A minibinder for the protein component of bacterial ribonuclease P

Target, the ribonuclease P protein component: MILRTHRFHGHNSLNFVYAKGSSFRASNMSLRVVLNQRRQAYRCAVVVSKKTSKSAVVRNRIRRRIFEQIRLNGEKIQKPWDIVVTVHSDQVAQVTSDELNTTLKKLLLQAGVLE

Starting design, a minibinder of 71 residues: DEEEEEAALFIIIFLLLDFIEERGLDRGTFRFRLNGRTYIAEIQLENDDEDDDDDDNFFNVDLDVEDDEEQ

Backbone model:
Amino acid sequence: MILRTHRFHGHNSLNFVYAKGSSFRASNMSLRVVLNQRRQAYRCAVVVSKKTSKSAVVRNRIRRRIFEQIRLNGEKIQKPWDIVVTVHSDQVAQVTSDELNTTLKKLLLQAGVLE
Amino acid sequence: DEEEEEAALFIIIFLLLDFIEERGLDRGTFRFRLNGRTYIAEIQLENDDEDDDDDDNFFNVDLDVEDDEEQ
């Protein structure tokens, strides 16, 4: 006899974990974070839609710029945060590194991810 | 609203990342529906470089929305 009920509860628990995440918004991007105690290190995904830019080269540049800024703050991310950044403007490919750092660091601080 | 739709989208992205990790994949293409729209997400691990064993936990997500005006 197989106890099926326990398997289904595991899936519901994952949905509850992600539903408890917090979102933070700037004019050109949004950030959502949730603590994932099943992991030992943070992870990050950057979402850029074709609506934001139809150029794959531009979308890849945006993602690489954001990843670089997150890596620069990585030593201060000491918990296993799941971090998703959604980019709303292709201007993120063109802003200065200082401006990008300011925007992203502000969101990360608001989310309580840093220290 | 826009904030509710964004939050739902984030939750789906988190679930897809878990799906990829549980299967030991480094990429995947996923189709899902949200609020009557069909999304296609292409997810790829950012760095396969062997220079750093301190795993790159960075994922590229390309998101596309199929037009649902096919009534």

The site is an exposed β-strand edge, flanked by hydrophobic patches and surrounded by basic side chains. In the starting complex, binder residues 57 to 64 form a strand along this edge, with backbone hydrogen bonds to target Cys44, Val46 and Val48. On one side of the paired strands, binder Phe58 lies among target Tyr42, Cys44, Phe67, Ile70 and Arg71. On the other, the binder's first helix covers target Tyr18, Arg32, Asp82 and Val84, and presents acidic residues to target Arg38, Arg39 and Arg43.

The structures and the effect of every replacement are computed predictions, not measurements. Each candidate is made from the best design so far and compared with it.

Candidate 1. With p.Leu63Trp, predicted binding is weaker, and the starting design stays. Near the end of the binder strand, Leu63 rests against target Val47 and forms a backbone hydrogen bond with target Val48. Tryptophan still touches Val47 and reaches target Ser49, but the hydrogen bond is lost, as is a distant salt bridge from binder Asp18 to target Arg38. The bulky indole probably lifts the end of the strand.

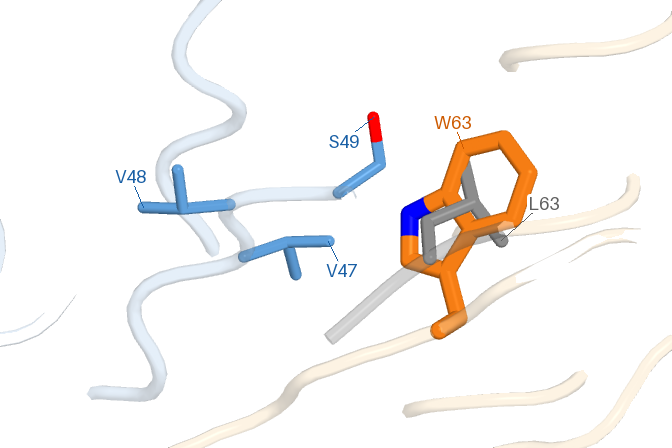
The replacement p.Leu63Trp, with the old side chain in gray, the new one in orange, and target Val47, Val48 and Ser49 in blue. Each close-up shows one of several predicted models, with close polar atoms joined by dashes; the text counts only contacts that most of the models share.

Candidate 2. The pair p.Asn60Leu + p.Val61Phe makes predicted binding much weaker and is discarded. In the middle of the binder strand, Leu60 keeps the asparagine's contact with target Arg63 and adds target Phe67. Binder Phe61, like the valine, pairs with the backbone of target Val46 and Val48 and lies against Val47. These contacts do not explain the loss.

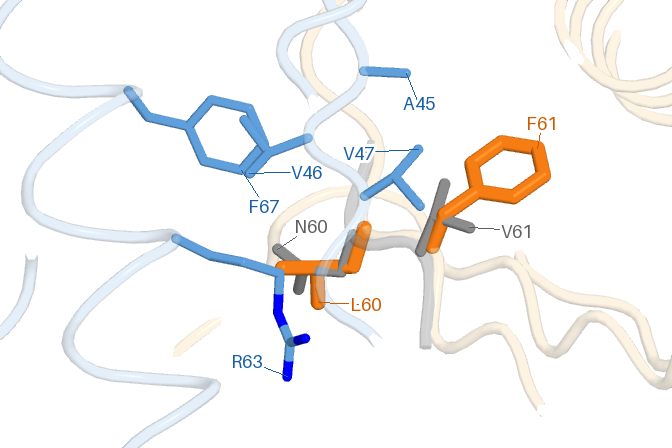
The replacements p.Asn60Leu + p.Val61Phe beside target Ala45, Val46, Val47, Arg63 and Phe67.

Candidate 3. After p.Phe10Leu, predicted binding is about the same, so phenylalanine is retained. From the first helix, binder Phe10 covers target Arg32 and Val84, whereas leucine keeps only Arg32. Elsewhere, binder Leu15 meets target Leu14 and binder Asn57 rests on target Tyr42, while binder Asp18 loses its salt bridge to target Arg38. A smaller hydrophobic side chain appears adequate here.

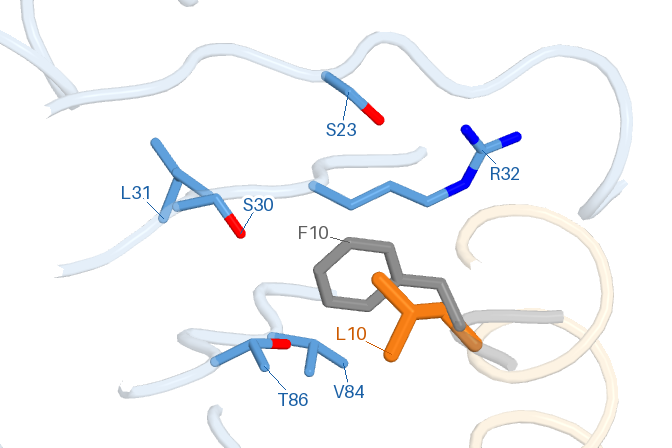
The replacement p.Phe10Leu among target Ser23, Arg32, Val84 and Thr86.

Candidate 4. For p.Glu3Ser + p.Phe10Gly + p.Phe59Glu, predicted binding is far weaker, and none is kept. The binder adopts a different pose. Its Ser3, like Glu3, only grazes the target, and Gly10 has no side chain to cover target Arg32 and Val84. Binder Phe59 lies over target Ala45 and pairs with the backbone of Cys44 and Val46, whereas Glu59 instead hydrogen-bonds to target Asn12. The cost of burying a charge at the strand junction and a helix loosened by glycine may both contribute.

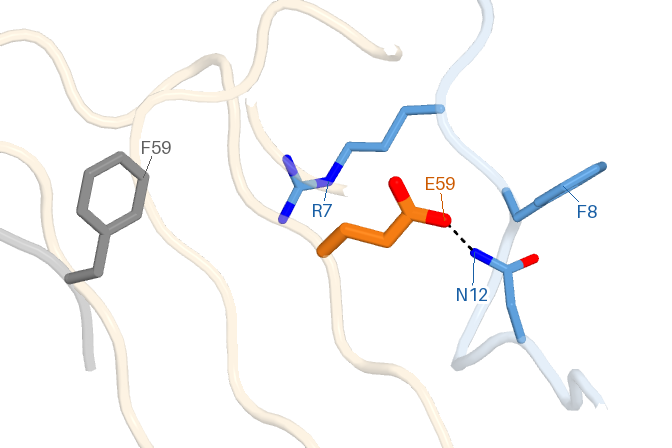
The replacement p.Phe59Glu, with the old binder laid onto the new pose, near target Arg7, Phe8 and Asn12.

Candidate 5. Predicted binding is much weaker with p.Phe14Met + p.Leu63His, and the starting design stands. In the binder helix, Phe14 touches target Tyr18, Asp82 and Val84, of which methionine retains only Asp82. In the strand, His63 gives up leucine's contacts with target Val47 and Val48, and the binder sits differently overall. The polar imidazole may suit the valine surface poorly, although the two replacements cannot be separated.

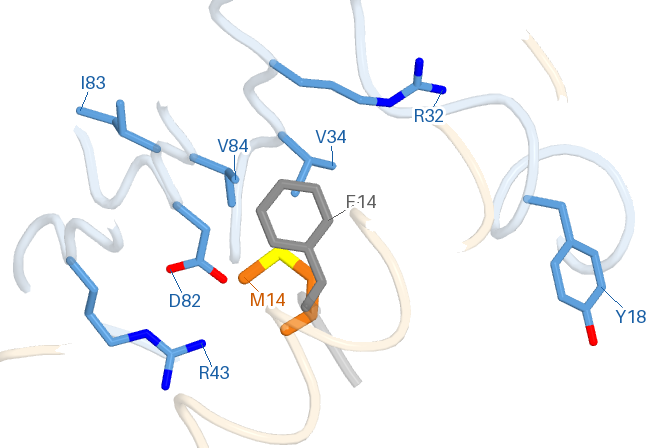
The replacement p.Phe14Met with target Tyr18, Arg43, Asp82 and Val84.

Candidate 6. The single replacement p.Glu2Met leaves predicted binding essentially unchanged and is not adopted. At this position, at the start of the binder's first helix, neither side chain makes lasting contact with the target, which is presumably why the charge matters little.

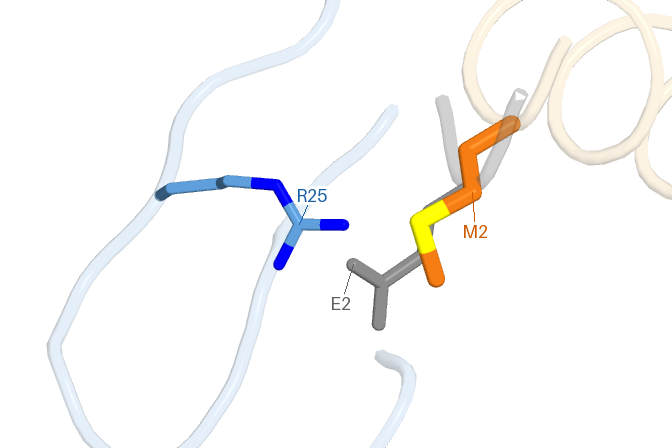
The replacement p.Glu2Met, shown with target Arg25.

Candidate 7. Combining p.Ile13Leu + p.Leu17Phe + p.Phe58Asp gives far weaker predicted binding, and the set is dropped. Beforehand, binder Ile13 only brushes target Val47 and Val84, Leu17 leans on target Arg43, and Phe58 fills the pocket around target Phe67 and Ile70. The candidate cannot be placed reliably, so its contacts are unknown. A carboxylate in that largely hydrophobic pocket is a likely cause, though the helix replacements may share the responsibility.

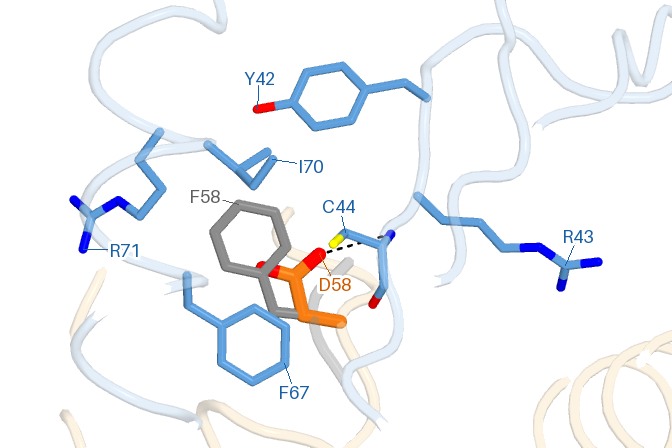
The replacement p.Phe58Asp among target Tyr42, Cys44, Phe67, Ile70 and Arg71.

Candidate 8. With p.Asp18Asn + p.Glu22Lys + p.Phe58Leu, predicted binding is much weaker, and nothing is carried forward. In the starting helix, binder Asp18 forms salt bridges with target Arg38 and Arg43, and binder Glu22 also pairs with Arg38. No dependable pose emerges for the candidate. It neutralizes one acid and reverses the other beside a basic patch, while putting a smaller side chain in place of binder Phe58. Poorer charge matching, poorer pocket filling or both could account for the result.

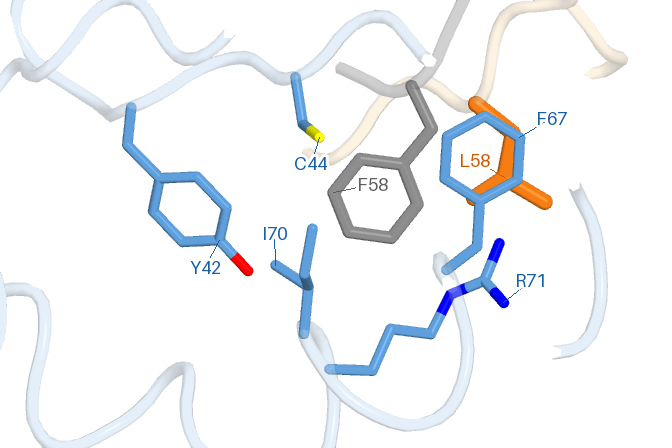
The replacement p.Phe58Leu, laid onto the earlier design's pose, with target Tyr42, Cys44, Phe67, Ile70 and Arg71.

Candidate 9. Predicted binding hardly changes with p.Glu6Gly, which is not kept. Binder Glu6, early in the first helix, forms a salt bridge with target Arg25, while glycine merely skims target Arg32. The bridge seems dispensable, perhaps because an ion pair at the rim gains little over contact with water.

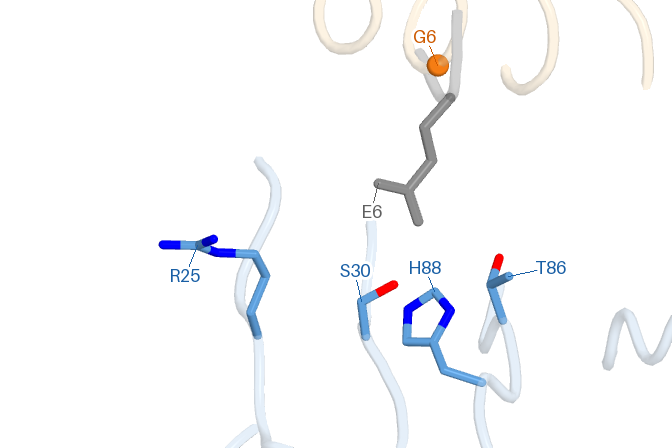
The replacement p.Glu6Gly near target Arg25, Ser30, Thr86 and His88.

Candidate 10. The set p.Glu6Ala + p.Asp56Arg + p.Phe59Tyr gives stronger predicted binding and becomes the best design so far. Binder Ala6 gives up the bridge to target Arg25. In the loop before the binder strand, Asp56 scarcely reaches target Arg71, whereas Arg56 lies against target Tyr42. Binder Tyr59 preserves the backbone pairing with target Cys44 and Val46 and the contact with Ala45. Arginine's flat, charged end suits an aromatic neighbour and alanine favors a helix, but the gain cannot be assigned to any one replacement.

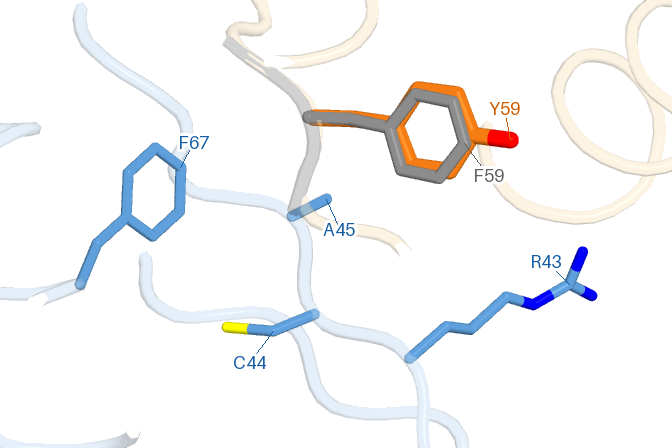
The replacement p.Phe59Tyr beside target Arg43, Cys44, Ala45 and Phe67.

Candidate 11. The charge reversal p.Glu21Arg leaves predicted binding about level, so candidate 10 remains in place. Binder Glu21, late in the first helix, forms salt bridges with target Arg39 and Arg43. Arginine finds no stable partner, and binder Leu17 also loses contact with Arg43. The long side chain may escape repulsion by turning toward solvent, and the lost contacts apparently contribute little.

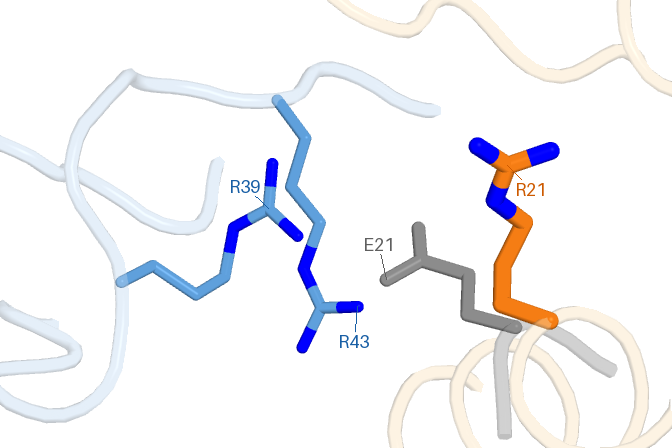
The replacement p.Glu21Arg with target Arg39 and Arg43.

Candidate 12. For p.Ile11Tyr + p.Asp18Leu, predicted binding is far weaker, and the pair is set aside. Binder Ile11 rests on target Tyr18, Ala19 and Lys20, while tyrosine only grazes Tyr18. Binder Asp18 hydrogen-bonds to target Tyr18 and bridges to target Arg38 and Arg43, none of which leucine's side chain can do. The pose shifts and contacts along the helix rearrange. Placing a hydrocarbon where a carboxylate meets arginines is a plausible cause, though it is not tested alone.

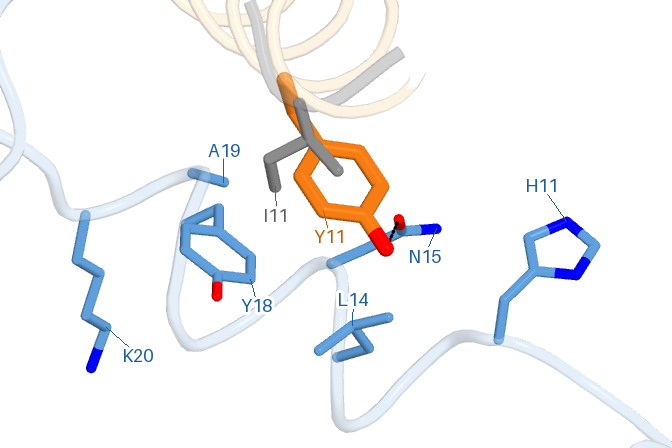
The replacement p.Ile11Tyr near target Asn15, Tyr18, Ala19 and Lys20.

Candidate 13. Predicted binding becomes much weaker with p.Asp55Trp + p.Asn57Val + p.Asp62Tyr, and candidate 10 stays. In that design, binder Asp55 makes a backbone hydrogen bond to target Arg39, Asn57 pairs with the backbone of target Cys44, and Asp62 forms salt bridges with target Arg59 and Arg63. The new complex is too uncertain for its contacts to be read. Exchanging acids for bulky aromatics may cost both attraction and fit on this basic surface.

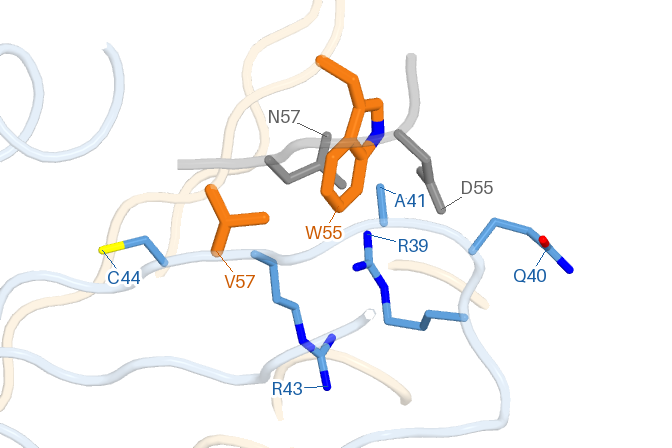
The replacements p.Asp55Trp + p.Asn57Val, laid onto the earlier design's pose, with target Arg39, Ala41, Arg43 and Cys44.

Candidate 14. The helix replacements p.Leu17Phe + p.Glu21Ile make predicted binding far weaker and are not retained. Binder Leu17 lies against target Arg43, whereas Phe17 reaches target Ala45, and Ile21 cannot form the glutamate's salt bridges. The pose shifts, parting binder Glu3 from target Arg32 and binder Ala7 and Phe10 from target Lys20. Since candidate 11 loses the Glu21 bridges at no evident cost, crowding by the new ring is a reasonable inference, although isoleucine may carry its own penalty.

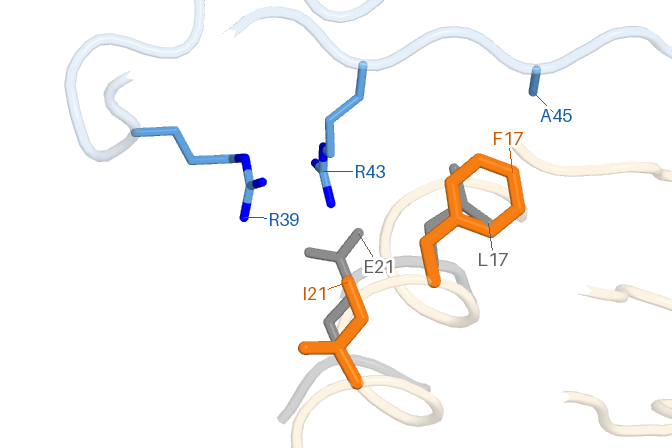
The replacements p.Leu17Phe + p.Glu21Ile beside target Arg39, Arg43 and Ala45.

Candidate 15. With p.Phe14Leu, predicted binding is stronger, making this the best design so far. In candidate 10, binder Phe14 touches target Arg43 and Asp82, whereas leucine touches target Tyr18 and Asp82. Binder Asp18 now also rests against target Tyr18, and binder Asn57 engages target Arg43 and the backbone of Tyr42. Contacts from binder Ile11 to target Lys20 and binder Arg56 to target Tyr42 lapse. The gain belongs to this replacement alone, and suggests that a compact hydrophobic side chain lets helix and strand settle better together.

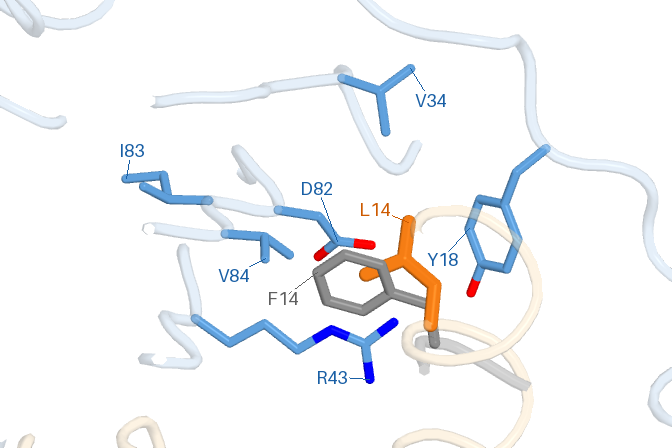
The replacement p.Phe14Leu among target Tyr18, Val34, Arg43, Asp82 and Val84.

Candidate 16. Adding p.Ile11Phe + p.Asp55Gly makes predicted binding stronger, and both are kept. Binder Ile11 rests on target Tyr18 and Ala19, but Phe11 only brushes Ala19. Target Tyr18 also loses its packing with binder Leu14 and Leu15 and its hydrogen bond with binder Asp18. In the binder loop, where Asp55 has no lasting contact in candidate 15, Gly55 makes a backbone hydrogen bond to target Arg39. Binder Arg56 returns to target Tyr42, and target Arg71 gains a backbone hydrogen bond from binder Glu46 and a salt bridge with binder Asp51. Glycine's flexibility may let the loop fit more closely, but neither replacement is tested alone.

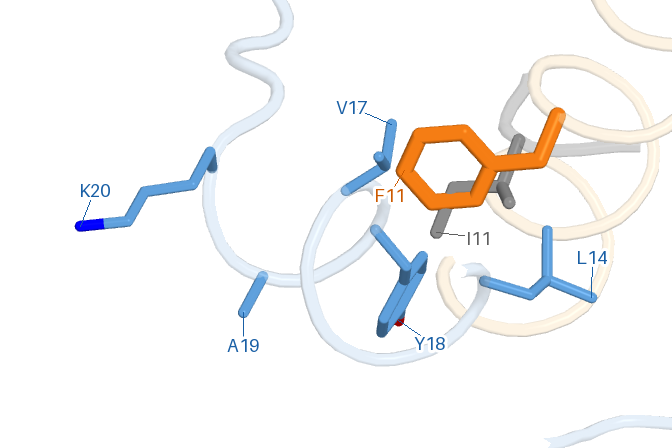
The replacement p.Ile11Phe near target Leu14, Val17, Tyr18, Ala19 and Lys20.

Candidate 16 is the best design overall. It carries p.Glu6Ala + p.Ile11Phe + p.Phe14Leu + p.Asp55Gly + p.Asp56Arg + p.Phe59Tyr. Its interface is modelled with confidence, and its predicted binding is far stronger than that of the starting design.

Final sequence: DEEEEAAALFFIILLLLDFIEERGLDRGTFRFRLNGRTYIAEIQLENDDEDDDDGRNFYNVDLDVEDDEEQ

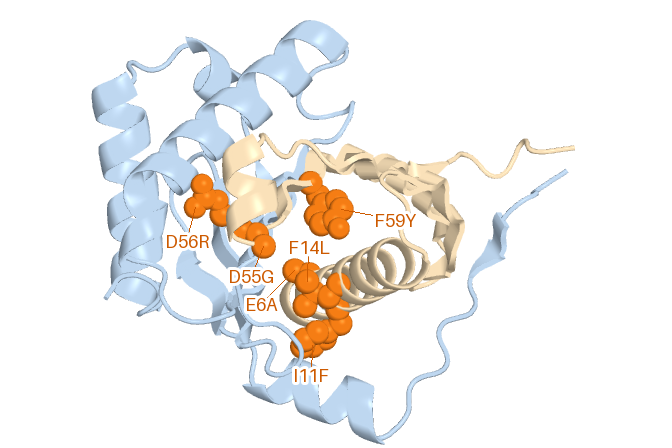
The whole final complex, with the target in pale blue, the binder in pale orange and the side chains that differ from the start as orange spheres.

Against this target, the predictions favor a binder strand whose residues 57, 59, 61 and 63 pair with the backbone of target Cys44, Val46 and Val48. The favored strand has phenylalanine at 58 for the pocket by target Phe67, an aromatic at 59 over target Ala45, valine at 61 and leucine at 63 against target Val47, and an acid at 62 facing target Arg59 and Arg63. Ahead of the strand, the best design has Gly55, Arg56 and acids at 48 and 51 that meet target Arg71. In the binder helix, the predictions favor a hydrophobic residue at 10, leucine at 14 and 17, and aspartate at 18, while positions 2, 6 and 21 tolerate the single replacements tried.

The predictions disfavor tryptophan at binder position 63. With less certainty, because these replacements come only in combinations, they also disfavor acids at 58 or 59, leucine at 58, glycine at 10, histidine at 63, aromatic rings at 17 or 61, and removal of the acids at 18 and 62.